A glutamate sits on a strand of this target, a bacterial DUF2283 domain-containing protein, just where the starting nanobody lays its CDR3 loop. Around it, the site mixes more acidic residues with an arginine, a tyrosine and some nonpolar side chains.

Target sequence: MTPTVKYRSEDNAAYIRLSQQKIVDSAEVAPDVVFDYDAEGRIVGIELLDARRQLSPELLVEAA

Starting nanobody: EVQLVESGGGVVQPGGSLRLSCAASGFTFSLYVMYWYRQAAGIERELIAAILPDGDAEYVDSVKGRFTISRDNSENTMYLQMNSLRAEDTGLYYCARAKRSFNRSPFRPTPGSWGQGTLVTVSS

Predicted structure:
């Protein structure tokens, strides 16, 4: 699948989806950065909390 | 601001039932995994149940079959139906919201916001 970015402005959070695989584990690998993993240990997606601090305004407008 | 307000706690005899409510505001309730935690005196808070946005629920073994978590996304409210209560169920019961907006993991608790708790006392 093509990677996607979705932004929820009301929660100031964004999700970068990289795979359609089932998520079986997650880890906050840095403050406000959470990786989701599949059963093979591959990254399925990334949630960015406090997204306005971490992503460009241009991307957030497109991802909304 | 995120607000979680628990209610429905009280004193009940062993074998009795209580229904707890958690009224939520300040966020898009329907998008978040929600939790019930409890805390007995002198012990760390423990997760007892989680409910996904679609209503799928998970429970720790000690409450499975006795407690039912549910949610009404149109009322921004989560519930805990507690049946067959035991003395060890005594404690302060907390509503919690996951800190993640896009929580997609299959029951990996990430509590980020908390209510003030409602007291449940099970005694003869």
């Amino acid at each position: 699948m093509t990677p996607t970015v979705k932004y929820r402005s009301e929660d100031n959070a964004a999700y970068i989806r990289l795979s359609q695989q089932k998520i079986v584990d997650s880890a906050e690998v840095a403050p406000d950065v959470v990786f989701d993993y599949d059963a093979e240990g591959r990254i399925v997606g990334i949630e960015l909390l406090d997204a306005r601090r971490q992503l460009s305004p241009e991307l957030l407008v497109e991802a909304a | 601001e995120v607000q979680l307000v628990e209610s429905g706690g009280g004193v009940v005899q062993p074998g009795g039932s209580l229904r707890l409510s958690c009224a939520a505001s300040g966020f898009t309730f329907s998008l978040y995994v929600m939790y019930w935690y409890r805390q007995a005196a002198g012990i760390e808070r423990e997760l007892i149940a989680a409910i996904l946005p679609d209503g799928d629920a998970e429970y720790v073994d000690s409450v499975k079959g006795r407690f039912t978590i549910s949610r009404d996304n149109s009322e921004n409210t989560m519930y805990l139906q507690m049946n067959s209560l035991r003395a060890e169920d005594t404690g302060l019961y907390y509503c919690a919201r996951a800190k993640r907006s896009f929580n997609r993991s299959p029951f990996r608790p990430t509590p980020g916001s908390w209510g003030q708790g409602t007291l449940v006392t099970v005694s003869s």

Numbering runs sequentially along each chain, without an antibody scheme. All structures and outcomes here are computed, and none has been confirmed by experiment.

That glutamate is target E47, met by binder R100, S101 and F102. Elsewhere in CDR3, K99 and R108 form salt bridges with target E28 and D25, respectively. In CDR1, L31 rests against target R8 and Y32 hydrogen-bonds to target D11. Each variant mutates the current lead, initially this nanobody, and its mutations carry forward only if it ranks better.

## Variant 1: Proline and tyrosine

What happens when CDR3 takes S101P and R104Y?

Result: A large predicted loss. Binder S101 hydrogen-bonds to target R8, D11 and E47, while R104 lies against target I23, near the similarly charged R17. The variant cannot be placed reliably. Proline lacks both serine's hydroxyl and its backbone NH, a plausible cost, though the mutations are not tested separately.

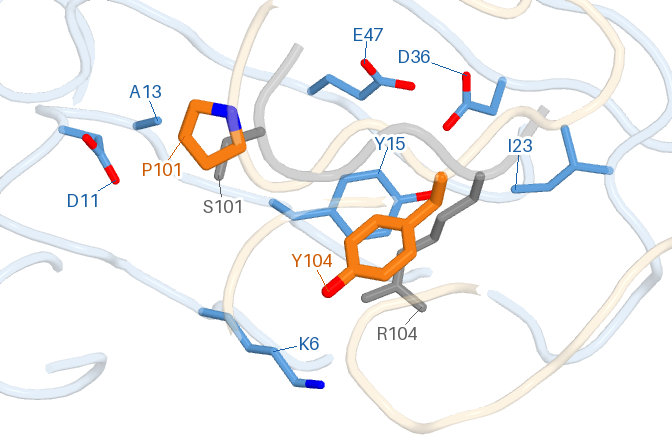
S101P and R104Y, with old side chains gray, new ones orange and target residues, including D11, Y15, I23 and E47, blue. These views use one predicted model apiece and draw its polar contacts as dashes; some don't hold up in repeat predictions, and the text doesn't count them.

## Variant 2: One tyrosine out, another in

How does Y32N in CDR1 fare with P106Y in CDR3?

Result: It ranks worse. Binder Y32 touches and hydrogen-bonds to target D11, which the shorter asparagine may not reach. P106 has no consistent contact but could shape the loop. With the new pose uncertain, both ideas are tentative.

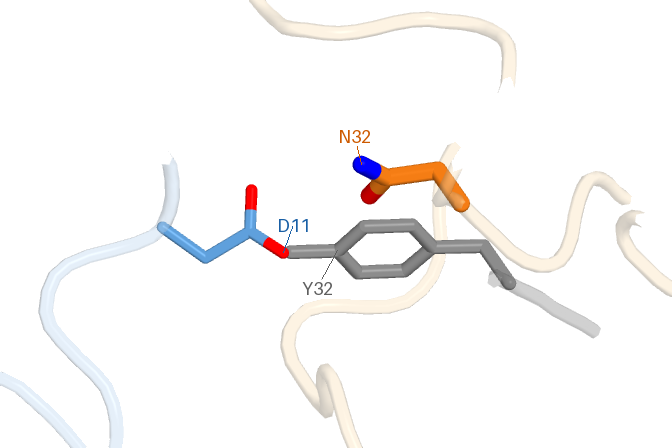
Y32N beside target D11.

## Variant 3: Valine and tryptophan

What about shortening a CDR1 side chain with L31V while adding P106W?

Result: Computed binding goes down. No dependable pose emerges, but valine has less reach than the leucine resting on target R8. Both variants that replace binder P106 lose ground, so its rigidity may also matter.

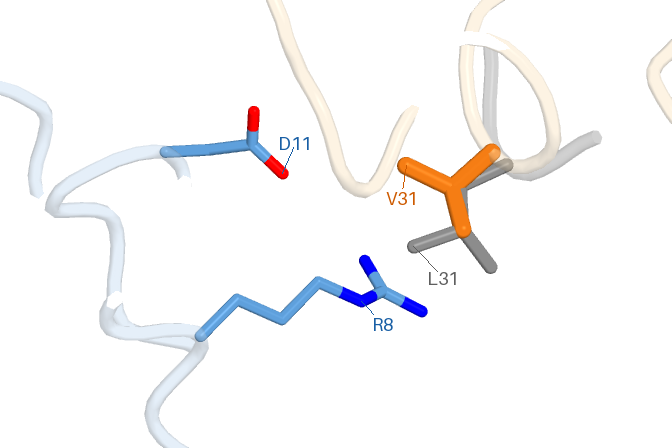
L31V with target R8 and D11.

## Variant 4: Neighbours in CDR3

What do R104Y and S105L do together?

Result: A large predicted gain, making this the current lead. Binder Y104 keeps the contact with target I23, adds one with Y15 and removes a positive charge near R17. Where binder S105 had no lasting partner, leucine lies against target I23, V24 and D25. More buried nonpolar surface and less repulsion probably both help.

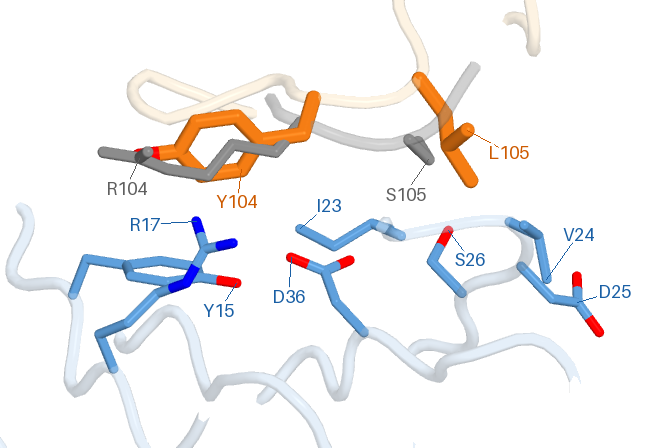
R104Y and S105L among target residues including Y15, R17, I23, V24 and D25.

## Variant 5: Two acids

How does the site respond to L31D in CDR1 and R108E in CDR3?

Result: The variant is predicted to bind better and becomes the current lead. Binder L31 only grazed target D11 in the previous lead, whereas D31 sits against both R8 and D11. Hydrogen bonds also appear from binder T28 to target E10 and from binder R100 to target S26.

These additions may outweigh the apparent costs: D31 brings a negative charge near target D11, and E108 replaces a salt bridge to target D25 with like charges side by side.

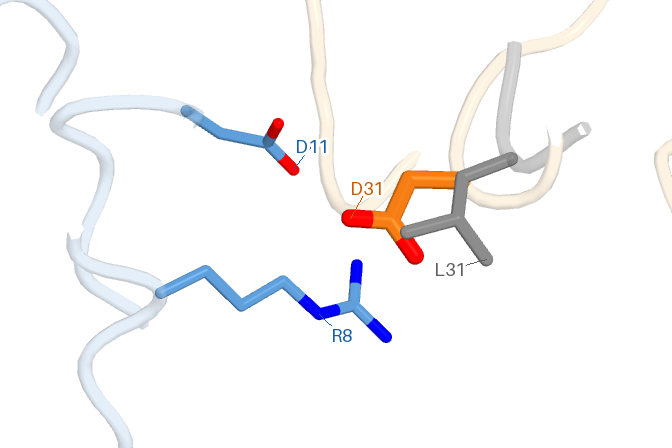
L31D next to target R8 and D11.

## Variant 6: Proline and lysine

What follows from D31P plus the charge-preserving R100K?

Result: It ranks far worse. Binder R100 forms salt bridges with target D36 and E47, hydrogen-bonds to S26 and leans on V34. Lysine probably cannot reproduce the network of arginine's broad, flat tip. Proline may also disturb CDR1 near target R8 and D11, but there is no trustworthy pose to check.

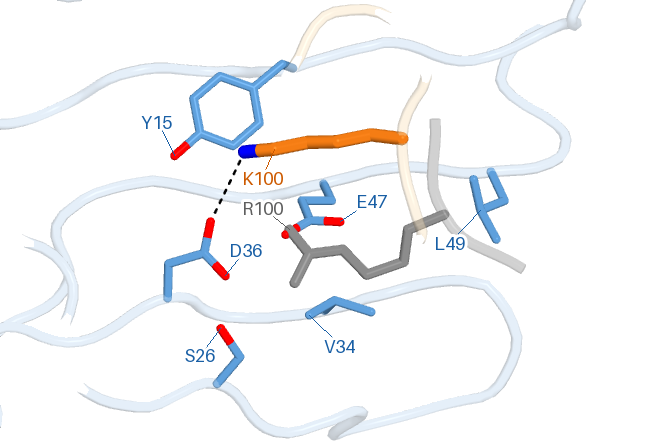
R100K with target residues including S26, V34, D36 and E47.

## Variant 7: Glutamine and lysine

What is the effect of F102Q and N103K in the middle of CDR3?

Result: Computed binding drops sharply. Binder F102 nestles among target K6, R8, A13, A14, Y15 and E47, with a backbone hydrogen bond to E47, which binder N103 only brushes. Neither replacement holds a contact. The pose shifts, and binder D31 leaves target R8 and D11. Despite some new contacts elsewhere, the loop seems to have lost an anchor.

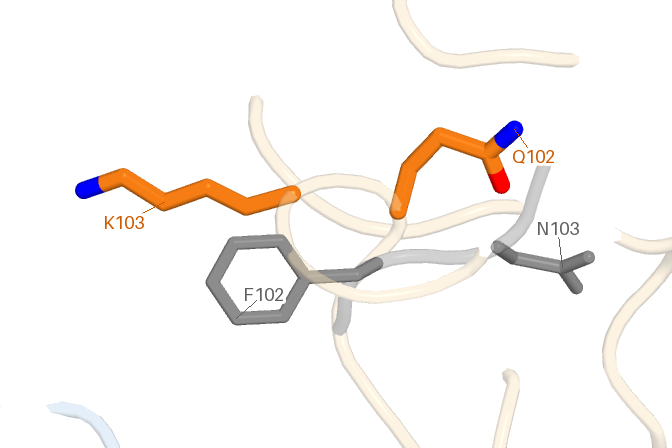
F102Q and N103K, with the old binder laid onto the new pose.

## Variant 8: A hydroxyl and a charge

Where does the design land with Y32F and R100Q?

Result: The pair is predicted to weaken binding greatly, and its pose is unresolved. In the current lead, binder Y32 simply touches target D11, which phenylalanine could plausibly do too. The likelier cost is neutral Q100, which cannot form salt bridges with target D36 and E47.

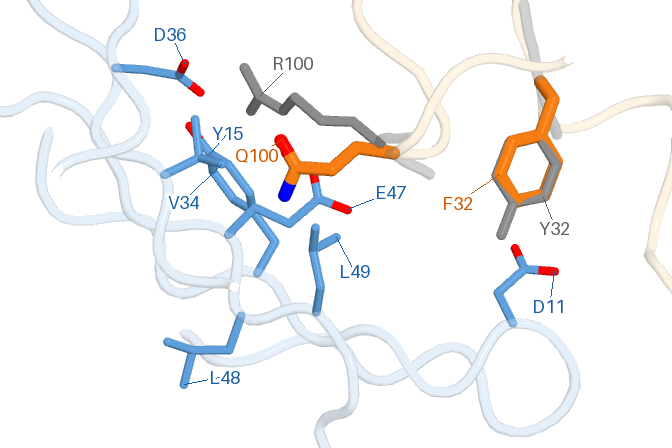
R100Q and Y32F laid onto the earlier pose, with target residues including D11, D36 and E47.

## Variant 9: Two neutral polar residues

How does F102Q behave alongside E108T?

Result: A large predicted loss, with no reliable placement on the target. Threonine removes a negative charge near target D25, but any relief seems small beside losing the ring that fits against target R8 and Y15.

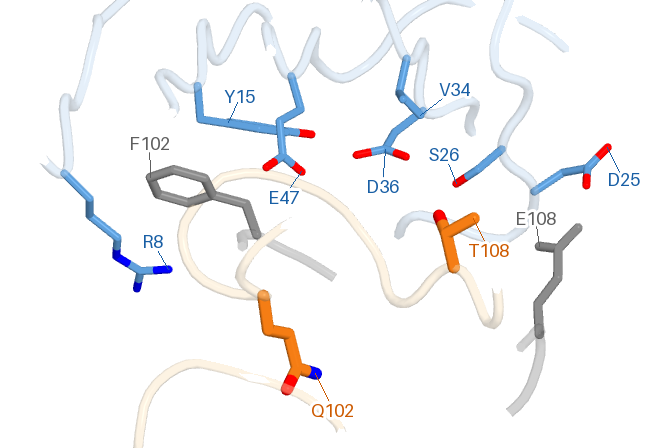
F102Q and E108T laid onto the earlier pose, with target residues including R8, Y15, D25 and E47.

## Variant 10: A larger ring

What if F102W keeps the position aromatic while D31V removes a CDR1 charge?

Result: The variant is predicted to bind far worse. Tryptophan keeps phenylalanine's partners, and V31 touches target R8 but no longer D11. Next to the ring, binder S101 loses its backbone hydrogen bond to target R8 and its hold on D11. The added bulk may displace the serine, although valine could share the blame.

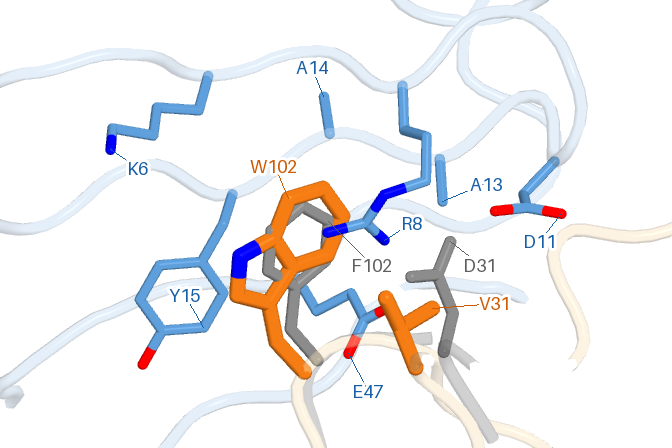
F102W and D31V with target residues including R8, D11, Y15 and E47.

## Variant 11: Leucine and serine

And the smaller side chains of F102L and N103S?

Result: Computed binding falls steeply. Neither new residue keeps a stable contact. Binder D31 also lets go of target R8 and D11, and binder S101 loses its backbone bond to R8. Nonpolar character alone seems insufficient at position 102, where phenylalanine's flat shape may count.

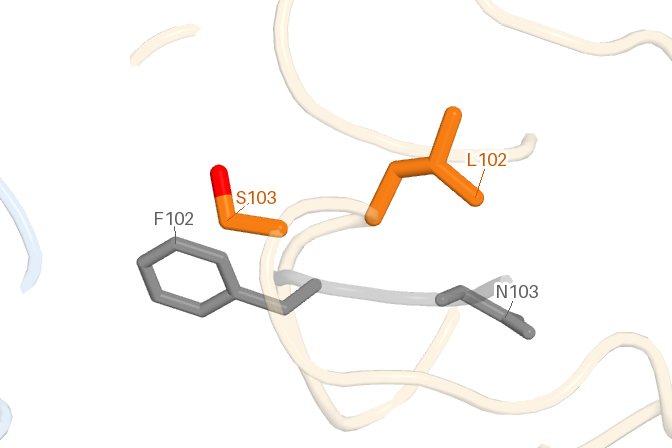
F102L and N103S, with the old binder superimposed on the new pose.

## Variant 12: Backbone changes

What comes of pairing S101P with L105G in CDR3?

Result: It ranks far worse. Proline removes the hydroxyl that bonds to target R8 and D11, and glycine removes the side chain covering target I23, V24 and D25. Either could be costly, and the pose is too uncertain to separate them.

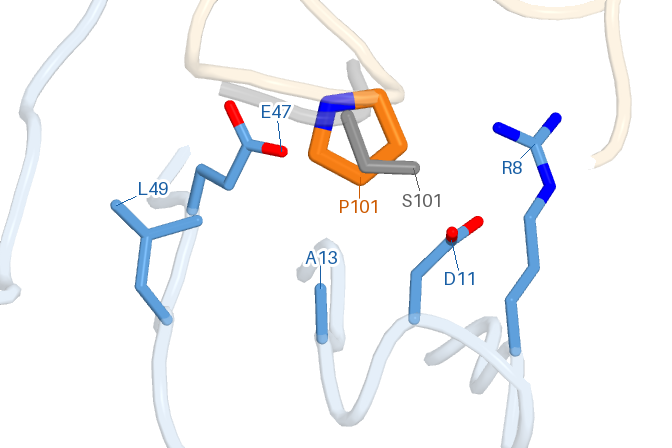
S101P with target residues including R8, D11 and E47.

## Variant 13: An amide and a proline

How do D31N in CDR1 and S101P in CDR3 combine?

Result: A predicted loss. Binder N31 and Y32 both gain hydrogen bonds to target D11. P101 touches target D11 and A13 and keeps a backbone bond to R8, but loses the one to E47, along with serine's side-chain bonds. Every variant carrying S101P ranks lower, suggesting that those bonds matter.

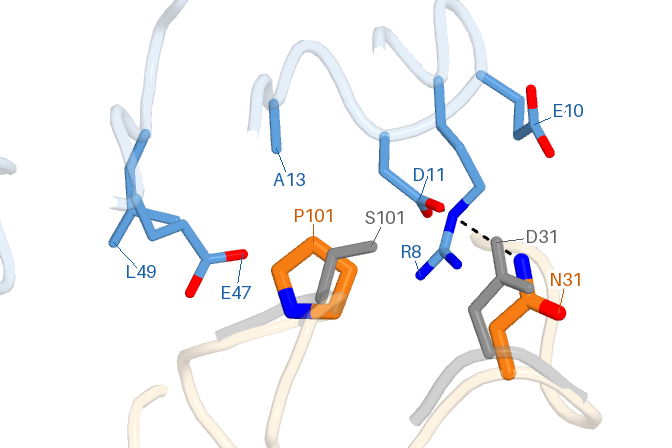
S101P and D31N with target residues including R8, D11, A13 and E47.

## Variant 14: An amide and a threonine

What if D31N is paired with E108T?

Result: Computed binding goes up, and this becomes the current lead. Binder N31 hydrogen-bonds to E10 and D11 in the target's helix, offering a donor that aspartate lacks. T108 has no regular contact but removes the negative charge near target D25. Less repulsion at both places is a reasonable explanation.

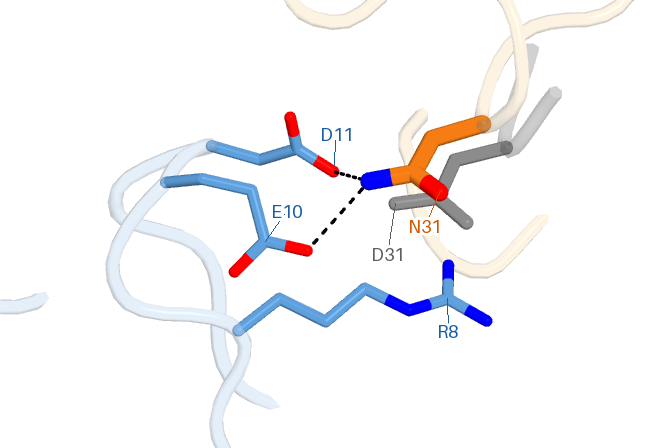
D31N beside target R8, E10 and D11.

## Variant 15: Branched side chains

How does CDR3 fare with Y104V and L105I?

Result: It is predicted to bind far worse. Isoleucine retains leucine's contacts with target I23, V24 and D25, while valine loses target Y15 and scarcely reaches I23. That points toward the missing tyrosine as the larger cost.

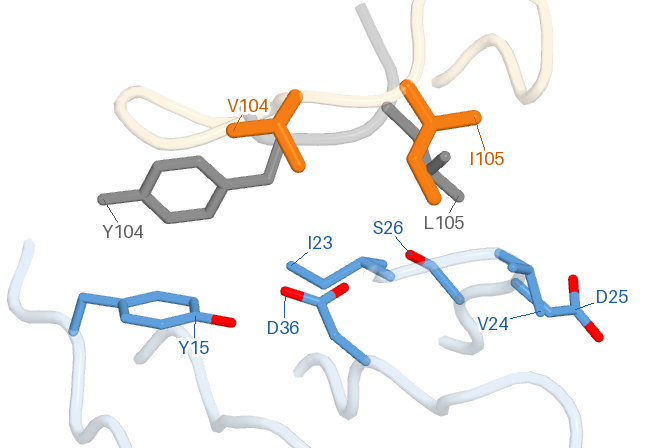
Y104V and L105I with target residues including Y15, I23, V24 and D25.

## Variant 16: One lysine in, another out

What do N31K in CDR1 and K99W in CDR3 bring?

Result: A large predicted loss. Tryptophan cannot keep binder K99's salt bridge to target E28. Lysine at position 31 complements target E10 and D11 in charge, but may be too long to copy asparagine's hydrogen bonds. Without a clear pose, the cause stays open.

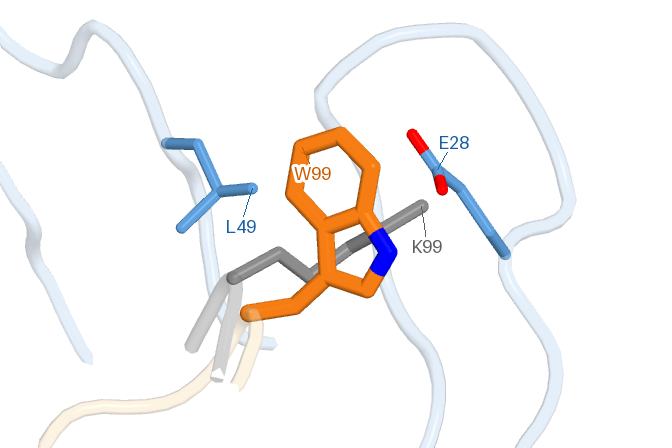
K99W laid onto the earlier pose, beside target E28 and L49.

## Variant 17: Arginine and threonine

What happens with K99R and Y104T in CDR3?

Result: It ranks far worse. Binder R99 keeps the salt bridge to target E28, adds one to target D32 and touches L49. However, T104 loses the contacts with target Y15 and I23, and binder N31 loses its hydrogen bond to target E10. The extra charge pairing apparently cannot make up for these losses.

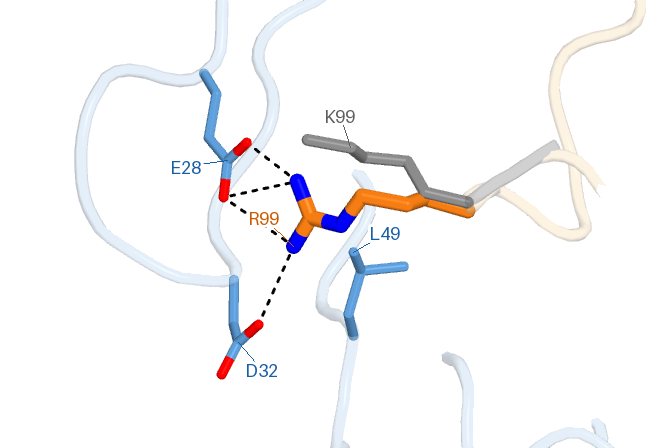
K99R with target E28, D32 and L49.

## What this target wants

Variant 14 is the best of the series and ranks far better than the start, from which it differs by L31N, R104Y, S105L and R108T.

Final sequence: EVQLVESGGGVVQPGGSLRLSCAASGFTFSNYVMYWYRQAAGIERELIAAILPDGDAEYVDSVKGRFTISRDNSENTMYLQMNSLRAEDTGLYYCARAKRSFNYLPFTPTPGSWGQGTLVTVSS

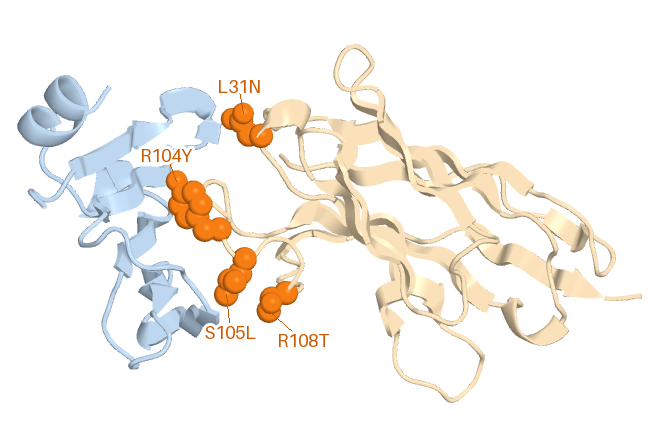
The final complex, with the target pale blue, the binder pale orange and side chains that differ from the start as orange spheres.

Because the mutations come in pairs, preferences at single positions are inferences. The predictions favor an interface carried by CDR3: arginine at 100 for target D36 and E47, serine at 101 for hydrogen bonds to target R8, D11 and E47, and phenylalanine at 102 against the strands bearing target R8 and Y15. Beside this core, they favor tyrosine at 104 and a nonpolar residue such as leucine at 105, together covering target Y15 and I23 through D25.

Around the edges, the best-ranked design keeps a positive residue at 99 for target E28, a neutral one at 108, and N31 and Y32 against the target's acidic helix. The predictions argue against proline at 101, smaller side chains at 104, and leaving acids at both 31 and 108. They also discourage replacing R100 or F102, where even variants with conservative swaps rank far worse.